Target, a helix-turn-helix transcriptional regulator from Pseudomonadota: MSPTPLRDQFTKRLKEARLAMGISQRELGRRIGLSEDVVSSRVTRYEQGTSEPDFATAGKMAAELGVPLAYLLADSDVLANVILAAARMPHAEQRRLATELKERAKRSSGAEQAECDSD

Starting nanobody (both chains are numbered sequentially): QVQLQESGGGLVQPGGSLRLSCAASGFTLSDSIMSWVRQAPGEGREWVSFIIVALDFTYYADSVKGRFTIARDNVKNTLYLLMDSLKSDDTAVYYCAKLAIAASVPGGYYWGQGTQVTVSS

Predicted starting complex, target first:
């Protein structure tokens, strides 16, 4: 799997998160403090990928939508959802998840496939 | 929309077994992160298990590891919790939960109504 370009991932998830909250582009712009002159046009351009927000603006949109900025930027939908789910867990559970993901990655990539190799 | 209906709870003796079911509608289970969460009387919610369905990756809280198994049937769009070696400490209402994108839903998850599990000694 090759990841889609970063901008395409961000614009897709920004729009999805906004629609999931049921708010307009204008309303999102208002909530992050854009002036009334530009609220809808600015967010429209972010969602269309014709303008990129800076980190501060992207962070404000993520916070207002209740998702981590990393969720908006993730390489794939599966990874994005893992990030979102982990962000909603207690820190101790995040640590156990990270450990288990590392263990699974080791079993997939190396000598831990010995059962297949021992045939 | 998203609906989750738990079933399979009941009264069981210590050491016994139960299988909980969560019938899902309004979304495809195969694309989801699904959880089992329990709440004992007077206590907060505890994440018991979850599955990242696309990765076939399962996680278990230490309190249930080795005793509980999360499973799913994508054709029936149903999530399961297989519970073995039950203890009185497992007495709780068990909820099925689906990760939501929007934080406007409570806790960032869609919840079922819950099913009561009672382990009496």
């Amino acid at each position: 799997m090759s990841p889609t370009p970063l901008r395409d991932q961000f614009t897709k998830r920004l729009k999805e998160a906004r629609l999931a909250m049921g708010i307009s582009q204008r309303e999102l712009g208002r909530r992050i403090g854009l002036s009334e002159d530009v609220v809808s046009s600015r967010v429209t351009r972010y969602e269309q990928g014709t303008s990129e927000p800076d980190f501060a603006t992207a962070g404000k949109m993520a916070a207002e939508l209740g998702v981590p900025l990393a969720y908006l930027l993730a390489d794939s939908d599966v990874l994005a959802n893992v990030i979102l789910a982990a962000a909603r867990m207690p820190h101790a559970e995040q640590r156990r998840l990270a450990t288990e993901l590392k263990e699974r990655a080791k079993r997939s990539s190396g000598a831990e496939q010995a059962e297949c190799d021992s045939d | 929309q998203v609906q989750l209906q738990e079933s399979g709870g009941g009264l069981v003796q210590p050491g016994g077994s139960l299988r909980l079911s969560c019938a899902a509608s309004g979304f495809t289970l195969s694309d989801s992160i699904m959880s089992w969460v329990r709440q004992a009387p007077g206590e907060g919610r505890e994440w018991v298990s979850f599955i990242i369905v696309a990765l076939d990756f399962t996680y278990y809280a230490d309190s249930v590891k080795g005793r509980f198994t999360i499973a799913r049937d994508n054709v029936k769009n149903t999530l399961y919790l297989l519970m073995d070696s039950l203890k009185s400490d497992d007495t709780a209402v068990y909820y099925c939960a689906k990760l939501a994108i929007a934080a406007s839903v409570p806790g960032g998850y869609y919840w079922g109504q819950g099913t009561q599990v009672t382990v009496s000694s």

All structures and binding outcomes here are computer predictions, not measurements.

## L55H and A102D

Q: What do L55H in the binder's CDR2 and A102D in its CDR3 do?

A: Predicted binding is improved, and this mutant becomes the best design so far. His55 keeps leucine's contact with target Val78, while Asp102 stays against target Ala20 but leaves Met21. Nearby packing also shifts, with binder Phe50 reaching target Ala85 and binder Phe57 trading target Leu97 for Val82. Neither edit can be credited alone.

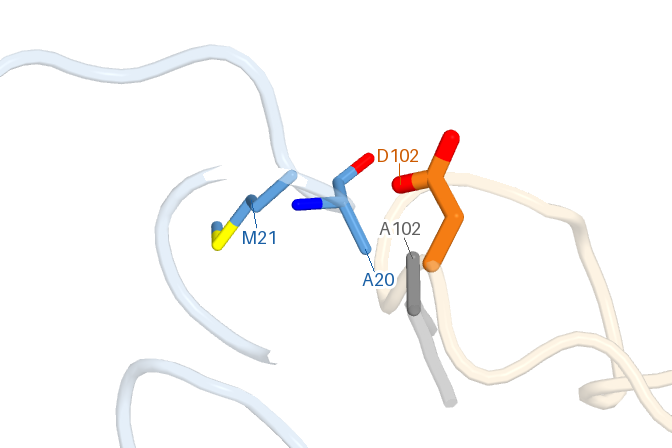
A102D beside target Ala20 and Met21, with the old side chain gray, the new one orange and target residues blue. Only one of the repeated predictions is pictured each time, with dashes for its possible hydrogen bonds; the text counts only contacts that most of the models share.

## F50Y and D102I

Q: How does F50Y in CDR2 fare together with D102I?

A: The pair is predicted to be very harmful and is dropped. Binder Phe50 lay against target Ala85, Met89 and Leu97, a nonpolar patch that may not suit a hydroxyl. The mutant cannot be placed reliably on the target, so its contacts are unknown.

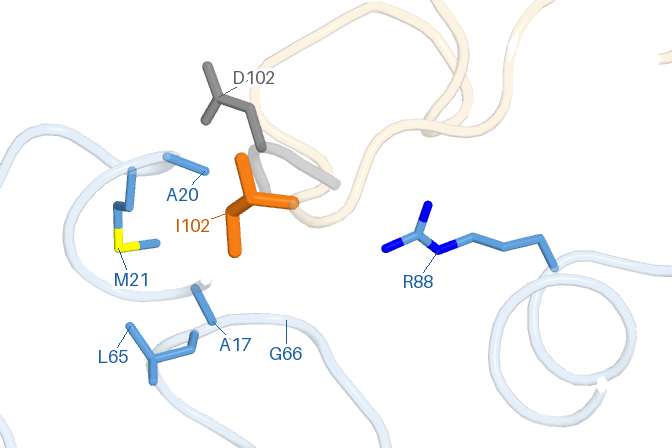
D102I with target residues including Ala20 and Met21.

## F57Y and A100I

Q: What follows from F57Y in CDR2 and A100I in CDR3?

A: Predicted binding is essentially unchanged, and neither is kept. Tyr57 holds on to target Val82 and exchanges Leu101 for Val78. Binder residue 100 still hydrogen-bonds to target Arg88 through its backbone, which isoleucine can offer just as alanine does.

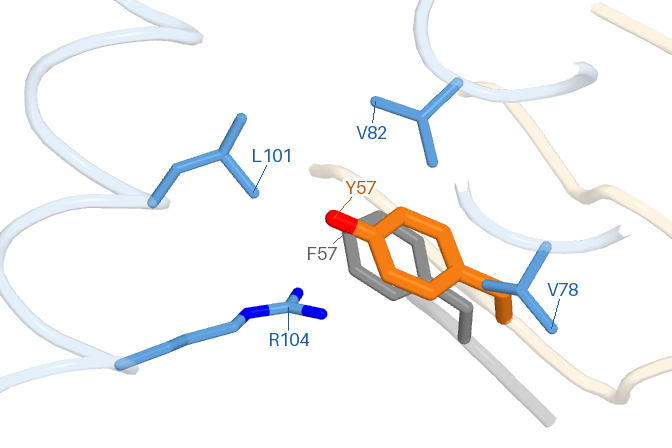
F57Y with target Val78, Val82, Leu101 and Arg104.

## Y109R

Q: What happens with Y109R in CDR3?

A: This is a far poorer predicted binder, with no dependable bound arrangement, so Tyr109 stays. Its ring rested against target Arg88. Arginine would put one positive charge beside another, a plausible cause.

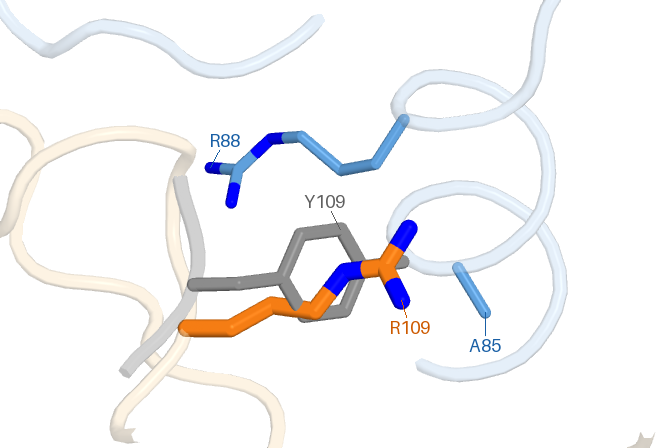
Y109R with target Ala85 and Arg88.

## Y59V

Q: How does the CDR2 edit Y59V compare?

A: It is computed to be unfavorable and is set aside. Valine still meets target Leu97 and Glu100, though it probably covers them less fully than the ring. Elsewhere the binder gains a salt bridge to target Arg96, but its Ile52 and Phe57 lose target Asn81 and Val82, respectively.

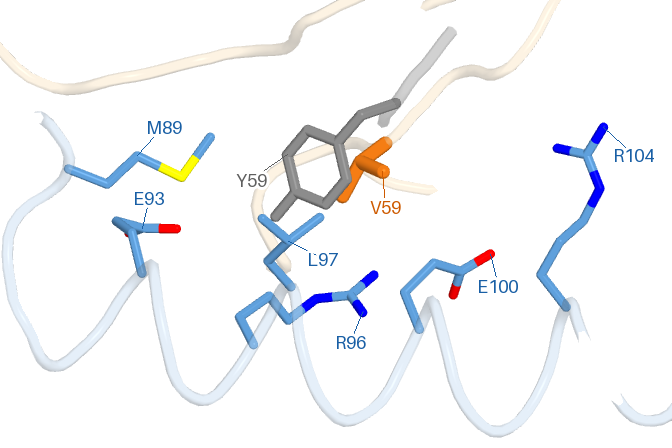
Y59V with target residues including Leu97 and Glu100.

## I33V

Q: What does I33V do in CDR1?

A: It is predicted to improve binding and is carried forward. Valine keeps isoleucine's contact with target Asn81. In the binder's framework, Glu46 now meets target Glu93, and Trp47 forms a backbone hydrogen bond to it, while some CDR2 packing is lost or rearranged. The shorter side chain may let the nanobody settle differently.

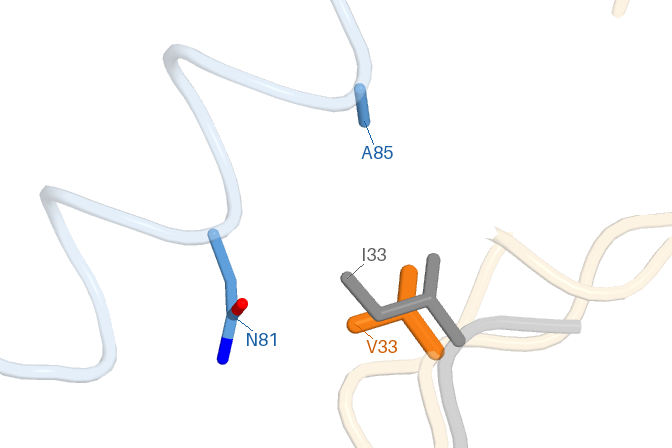
I33V with target Asn81 and Ala85.

## S32A and S104D

Q: What about S32A in CDR1 with S104D in CDR3?

A: The pair is predicted to be harmless but no help, and is not kept. Binder residue 32 has no lasting target contact either way. Ser104 also had none, and Asp104 only grazes target Met21.

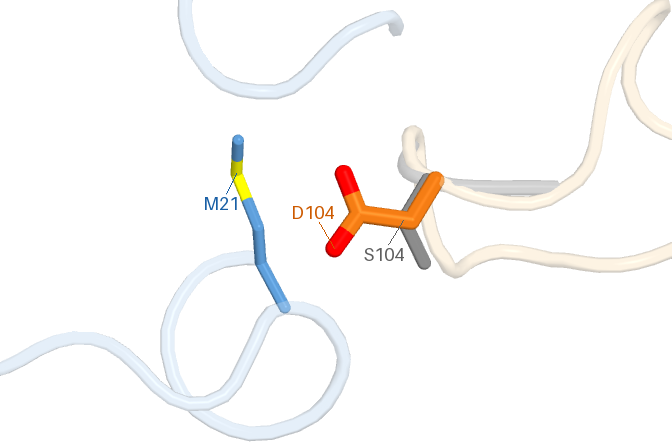
S104D with target Met21.

## I101N and G107Y

Q: What comes of making both I101N and G107Y in CDR3?

A: Predicted binding is greatly reduced, and both are discarded. Ile101 sat against target Ala17 and Ala20, whereas polar Asn101 only skims Ala20, Leu65 and Val67. Binder Asp102 loses target Ala20 too. Residue 107 brushes target Arg88 before and after, so lost hydrophobic packing seems the likelier cause, although the edits are not separated.

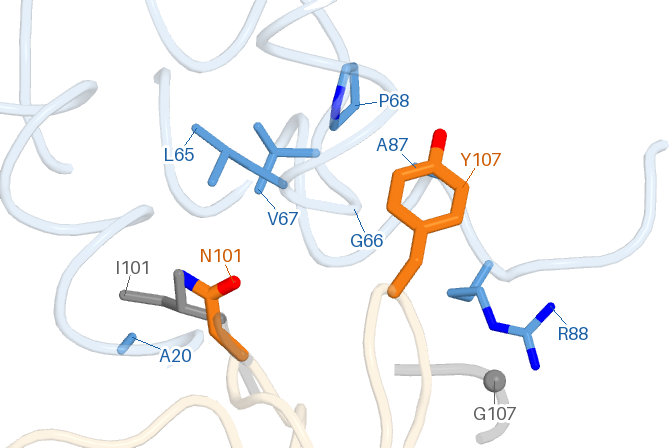
I101N and G107Y with target residues including Ala20, Val67 and Arg88.

## V33N and G108E

Q: How does the design respond to V33N plus G108E in CDR3?

A: They are predicted to impair binding severely and are dropped. Val33 touched target Asn81, and Gly108's backbone hydrogen-bonded to target Arg88. The loop may need glycine's small size, but without a trustworthy model of this complex, either edit could be responsible.

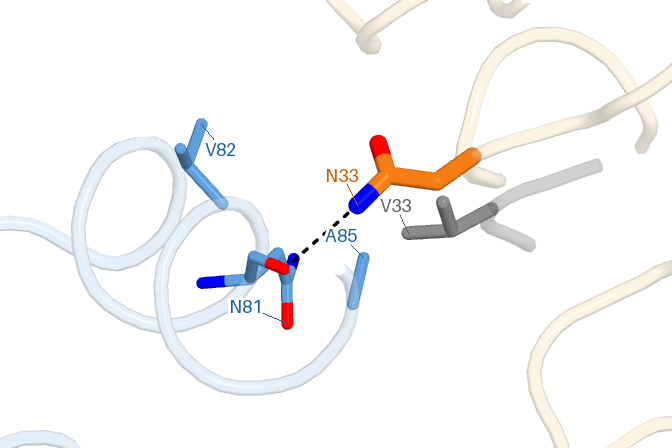
V33N with target Asn81, Val82 and Ala85.

## S104D

Q: What does S104D do by itself?

A: It is computed to be about neutral, so serine stays. Aspartate again makes only glancing contact with target Met21, suggesting that this position lies at the rim of the interface.

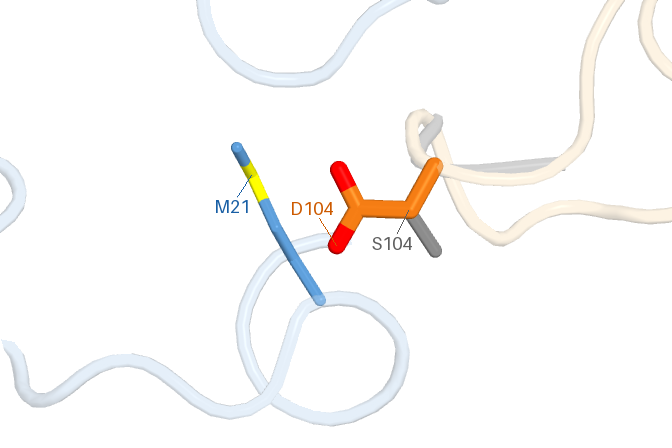
S104D near target Met21.

## D102A

Q: What if D102A restores the starting alanine?

A: Predicted binding is about the same, and Asp102 remains. Alanine keeps target Ala20 and regains Met21, and binder Ala103 adds a backbone-to-backbone hydrogen bond with target Leu65, all without net benefit. This hints that L55H mattered more in the first mutant, though the background has since changed.

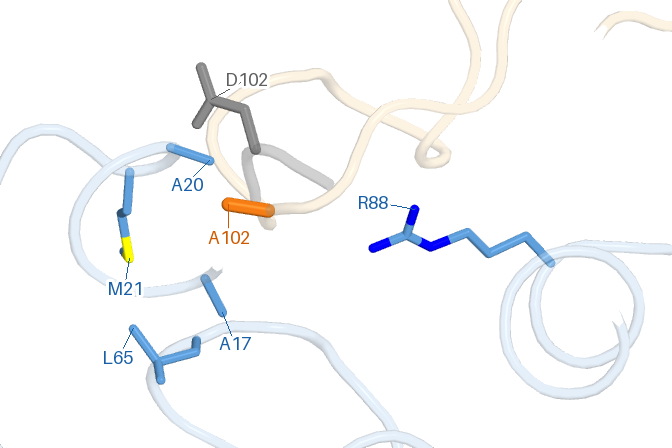
D102A with target residues including Ala20, Met21 and Leu65.

## S32A

Q: And S32A alone?

A: It leaves predicted binding practically unchanged and is not adopted here. Neither serine nor alanine engages the target consistently, so removing the hydroxyl appears to cost nothing.

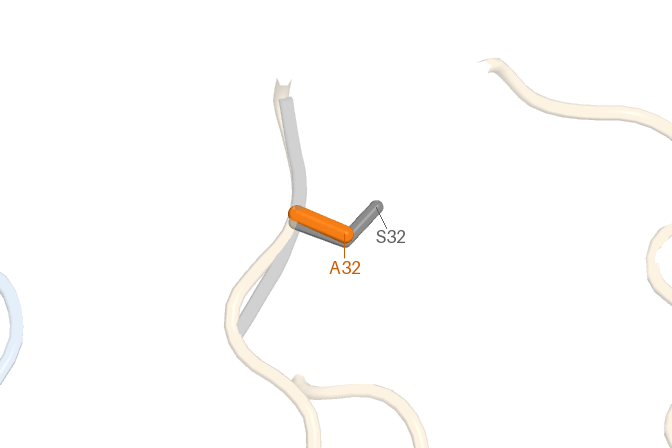
S32A, with no target residue near enough to draw.

## S32A and A103G

Q: What happens when S32A is joined by A103G in CDR3?

A: This mutant is a better predicted binder and becomes the best design so far. Ala103 leaned on target Met21, while Gly103 lightly brushes Met21, Leu65, Gly66 and Arg88. Since S32A alone is neutral and still makes no steady contact, A103G probably supplies the gain. Such faint contacts do not explain it, though glycine may let the loop relax.

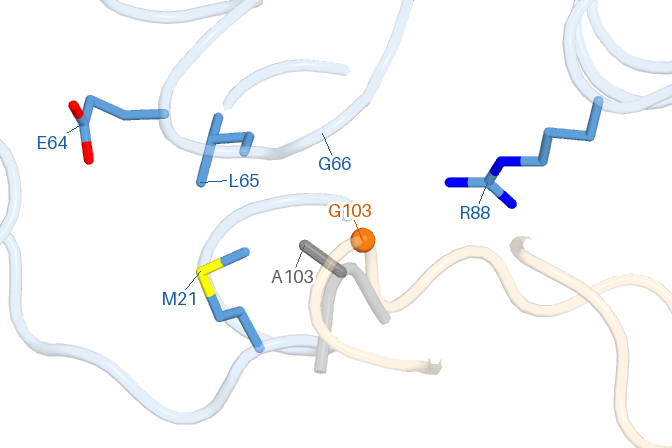
A103G with target Met21, Glu64, Leu65, Gly66 and Arg88.

## H55F

Q: What is the effect of H55F in CDR2?

A: It is predicted to make little difference, and histidine is retained. Both rings lie against target Val78. Phenylalanine also reaches target Asp77, while binder Ile52 loses Val78, and these changes may offset each other.

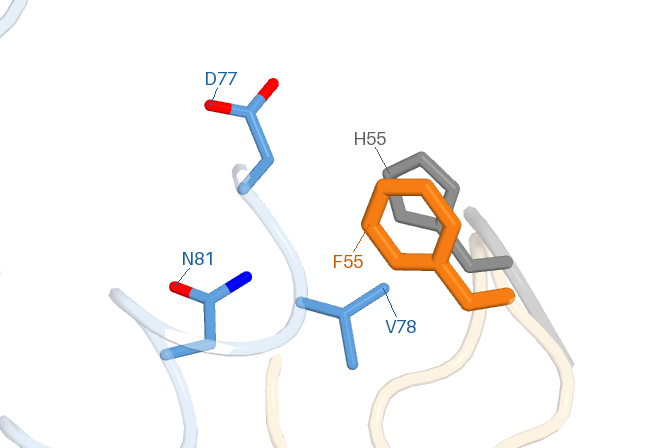
H55F with target Asp77, Val78 and Asn81.

## T58W and A100D

Q: How do T58W in CDR2 and A100D in CDR3 fare?

A: They are computed to be strongly unfavorable and are rejected. Their backbone hydrogen bonds, to target Arg104 and Arg88 respectively, survive, but binder Ile101 loses target Ala20. Tryptophan's bulk or aspartate's charge in a nonpolar stretch of CDR3 could be at fault.

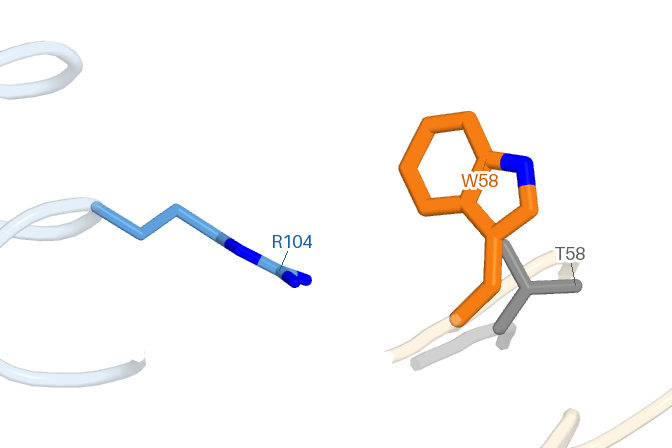
T58W with target Arg104.

## F50Y

Q: What does F50Y do without a second edit?

A: It is predicted to be harmful, so Phe50 stays. Tyrosine still contacts target Met89 and Leu97, but binder Ile52 slips off target Val78. Burying a hydroxyl among nonpolar side chains is probably costly, which may also account for part of the larger loss alongside D102I.

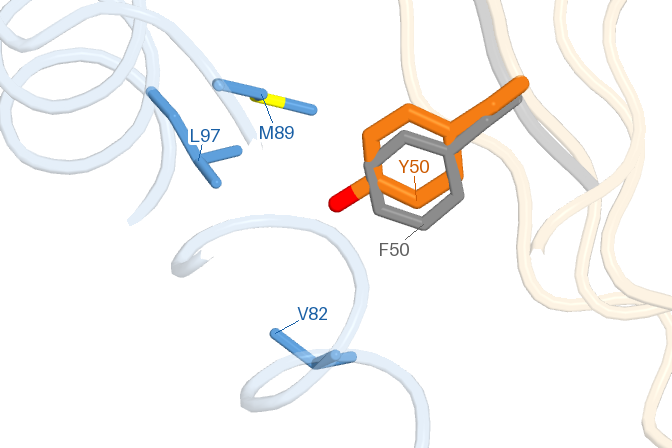
F50Y with target Val82, Met89 and Leu97.

## I101G

Q: What does I101G do in CDR3?

A: Predicted binding is sharply reduced, and Ile101 is retained. Glycine gives up the packing against target Ala17 and Ala20 and merely grazes Val67 and Arg88. Binder Glu46 also loses target Glu93. As with the mutant containing I101N, the likely lesson is that these small alanines need a substantial hydrophobic partner.

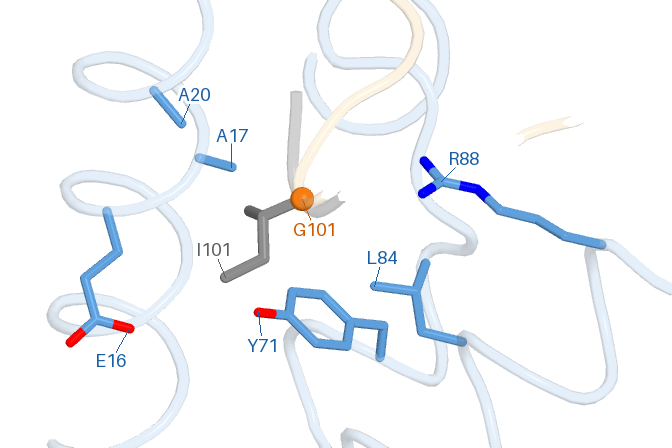
I101G with target residues including Ala17, Ala20 and Arg88.

## What the predictions favor

The best design overall carries S32A, I33V, L55H, A102D and A103G, and is a far better predicted binder than the start.

Final sequence: QVQLQESGGGLVQPGGSLRLSCAASGFTLSDAVMSWVRQAPGEGREWVSFIIVAHDFTYYADSVKGRFTIARDNVKNTLYLLMDSLKSDDTAVYYCAKLAIDGSVPGGYYWGQGTQVTVSS

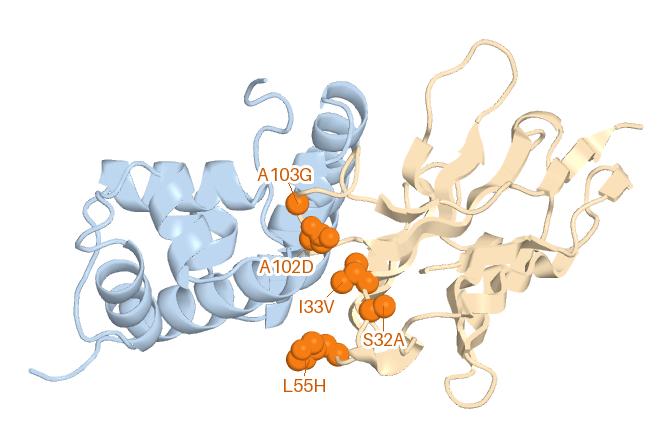
The final complex, with the target pale blue, the binder pale orange and side chains that differ from the start as orange spheres.

The predictions favor hydrophobic and aromatic packing along the target's helices: binder Ile101 on target Ala17 and Ala20, binder Phe50 on target Met89 and Leu97, and binder Tyr59 on target Leu97 and Glu100. Target Arg88 is held by the binder's Tyr109 ring and the backbones of Ala100 and Gly108. The framework takes part too, with Trp47 bonded to target Glu93 and Lys65 paired with target Glu100.

Smaller residues are favored at binder positions 33 (valine) and probably 103 (glycine), while 32, 55 and 104 allow some variation, and 102 accepts alanine or aspartate. The predictions argue against stripping the side chain at 101, adding a hydroxyl at 50, shrinking 59 to valine or placing arginine at 109. They also disfavor the pairs I101N with G107Y, V33N with G108E, and T58W with A100D, although the blame within each is unresolved.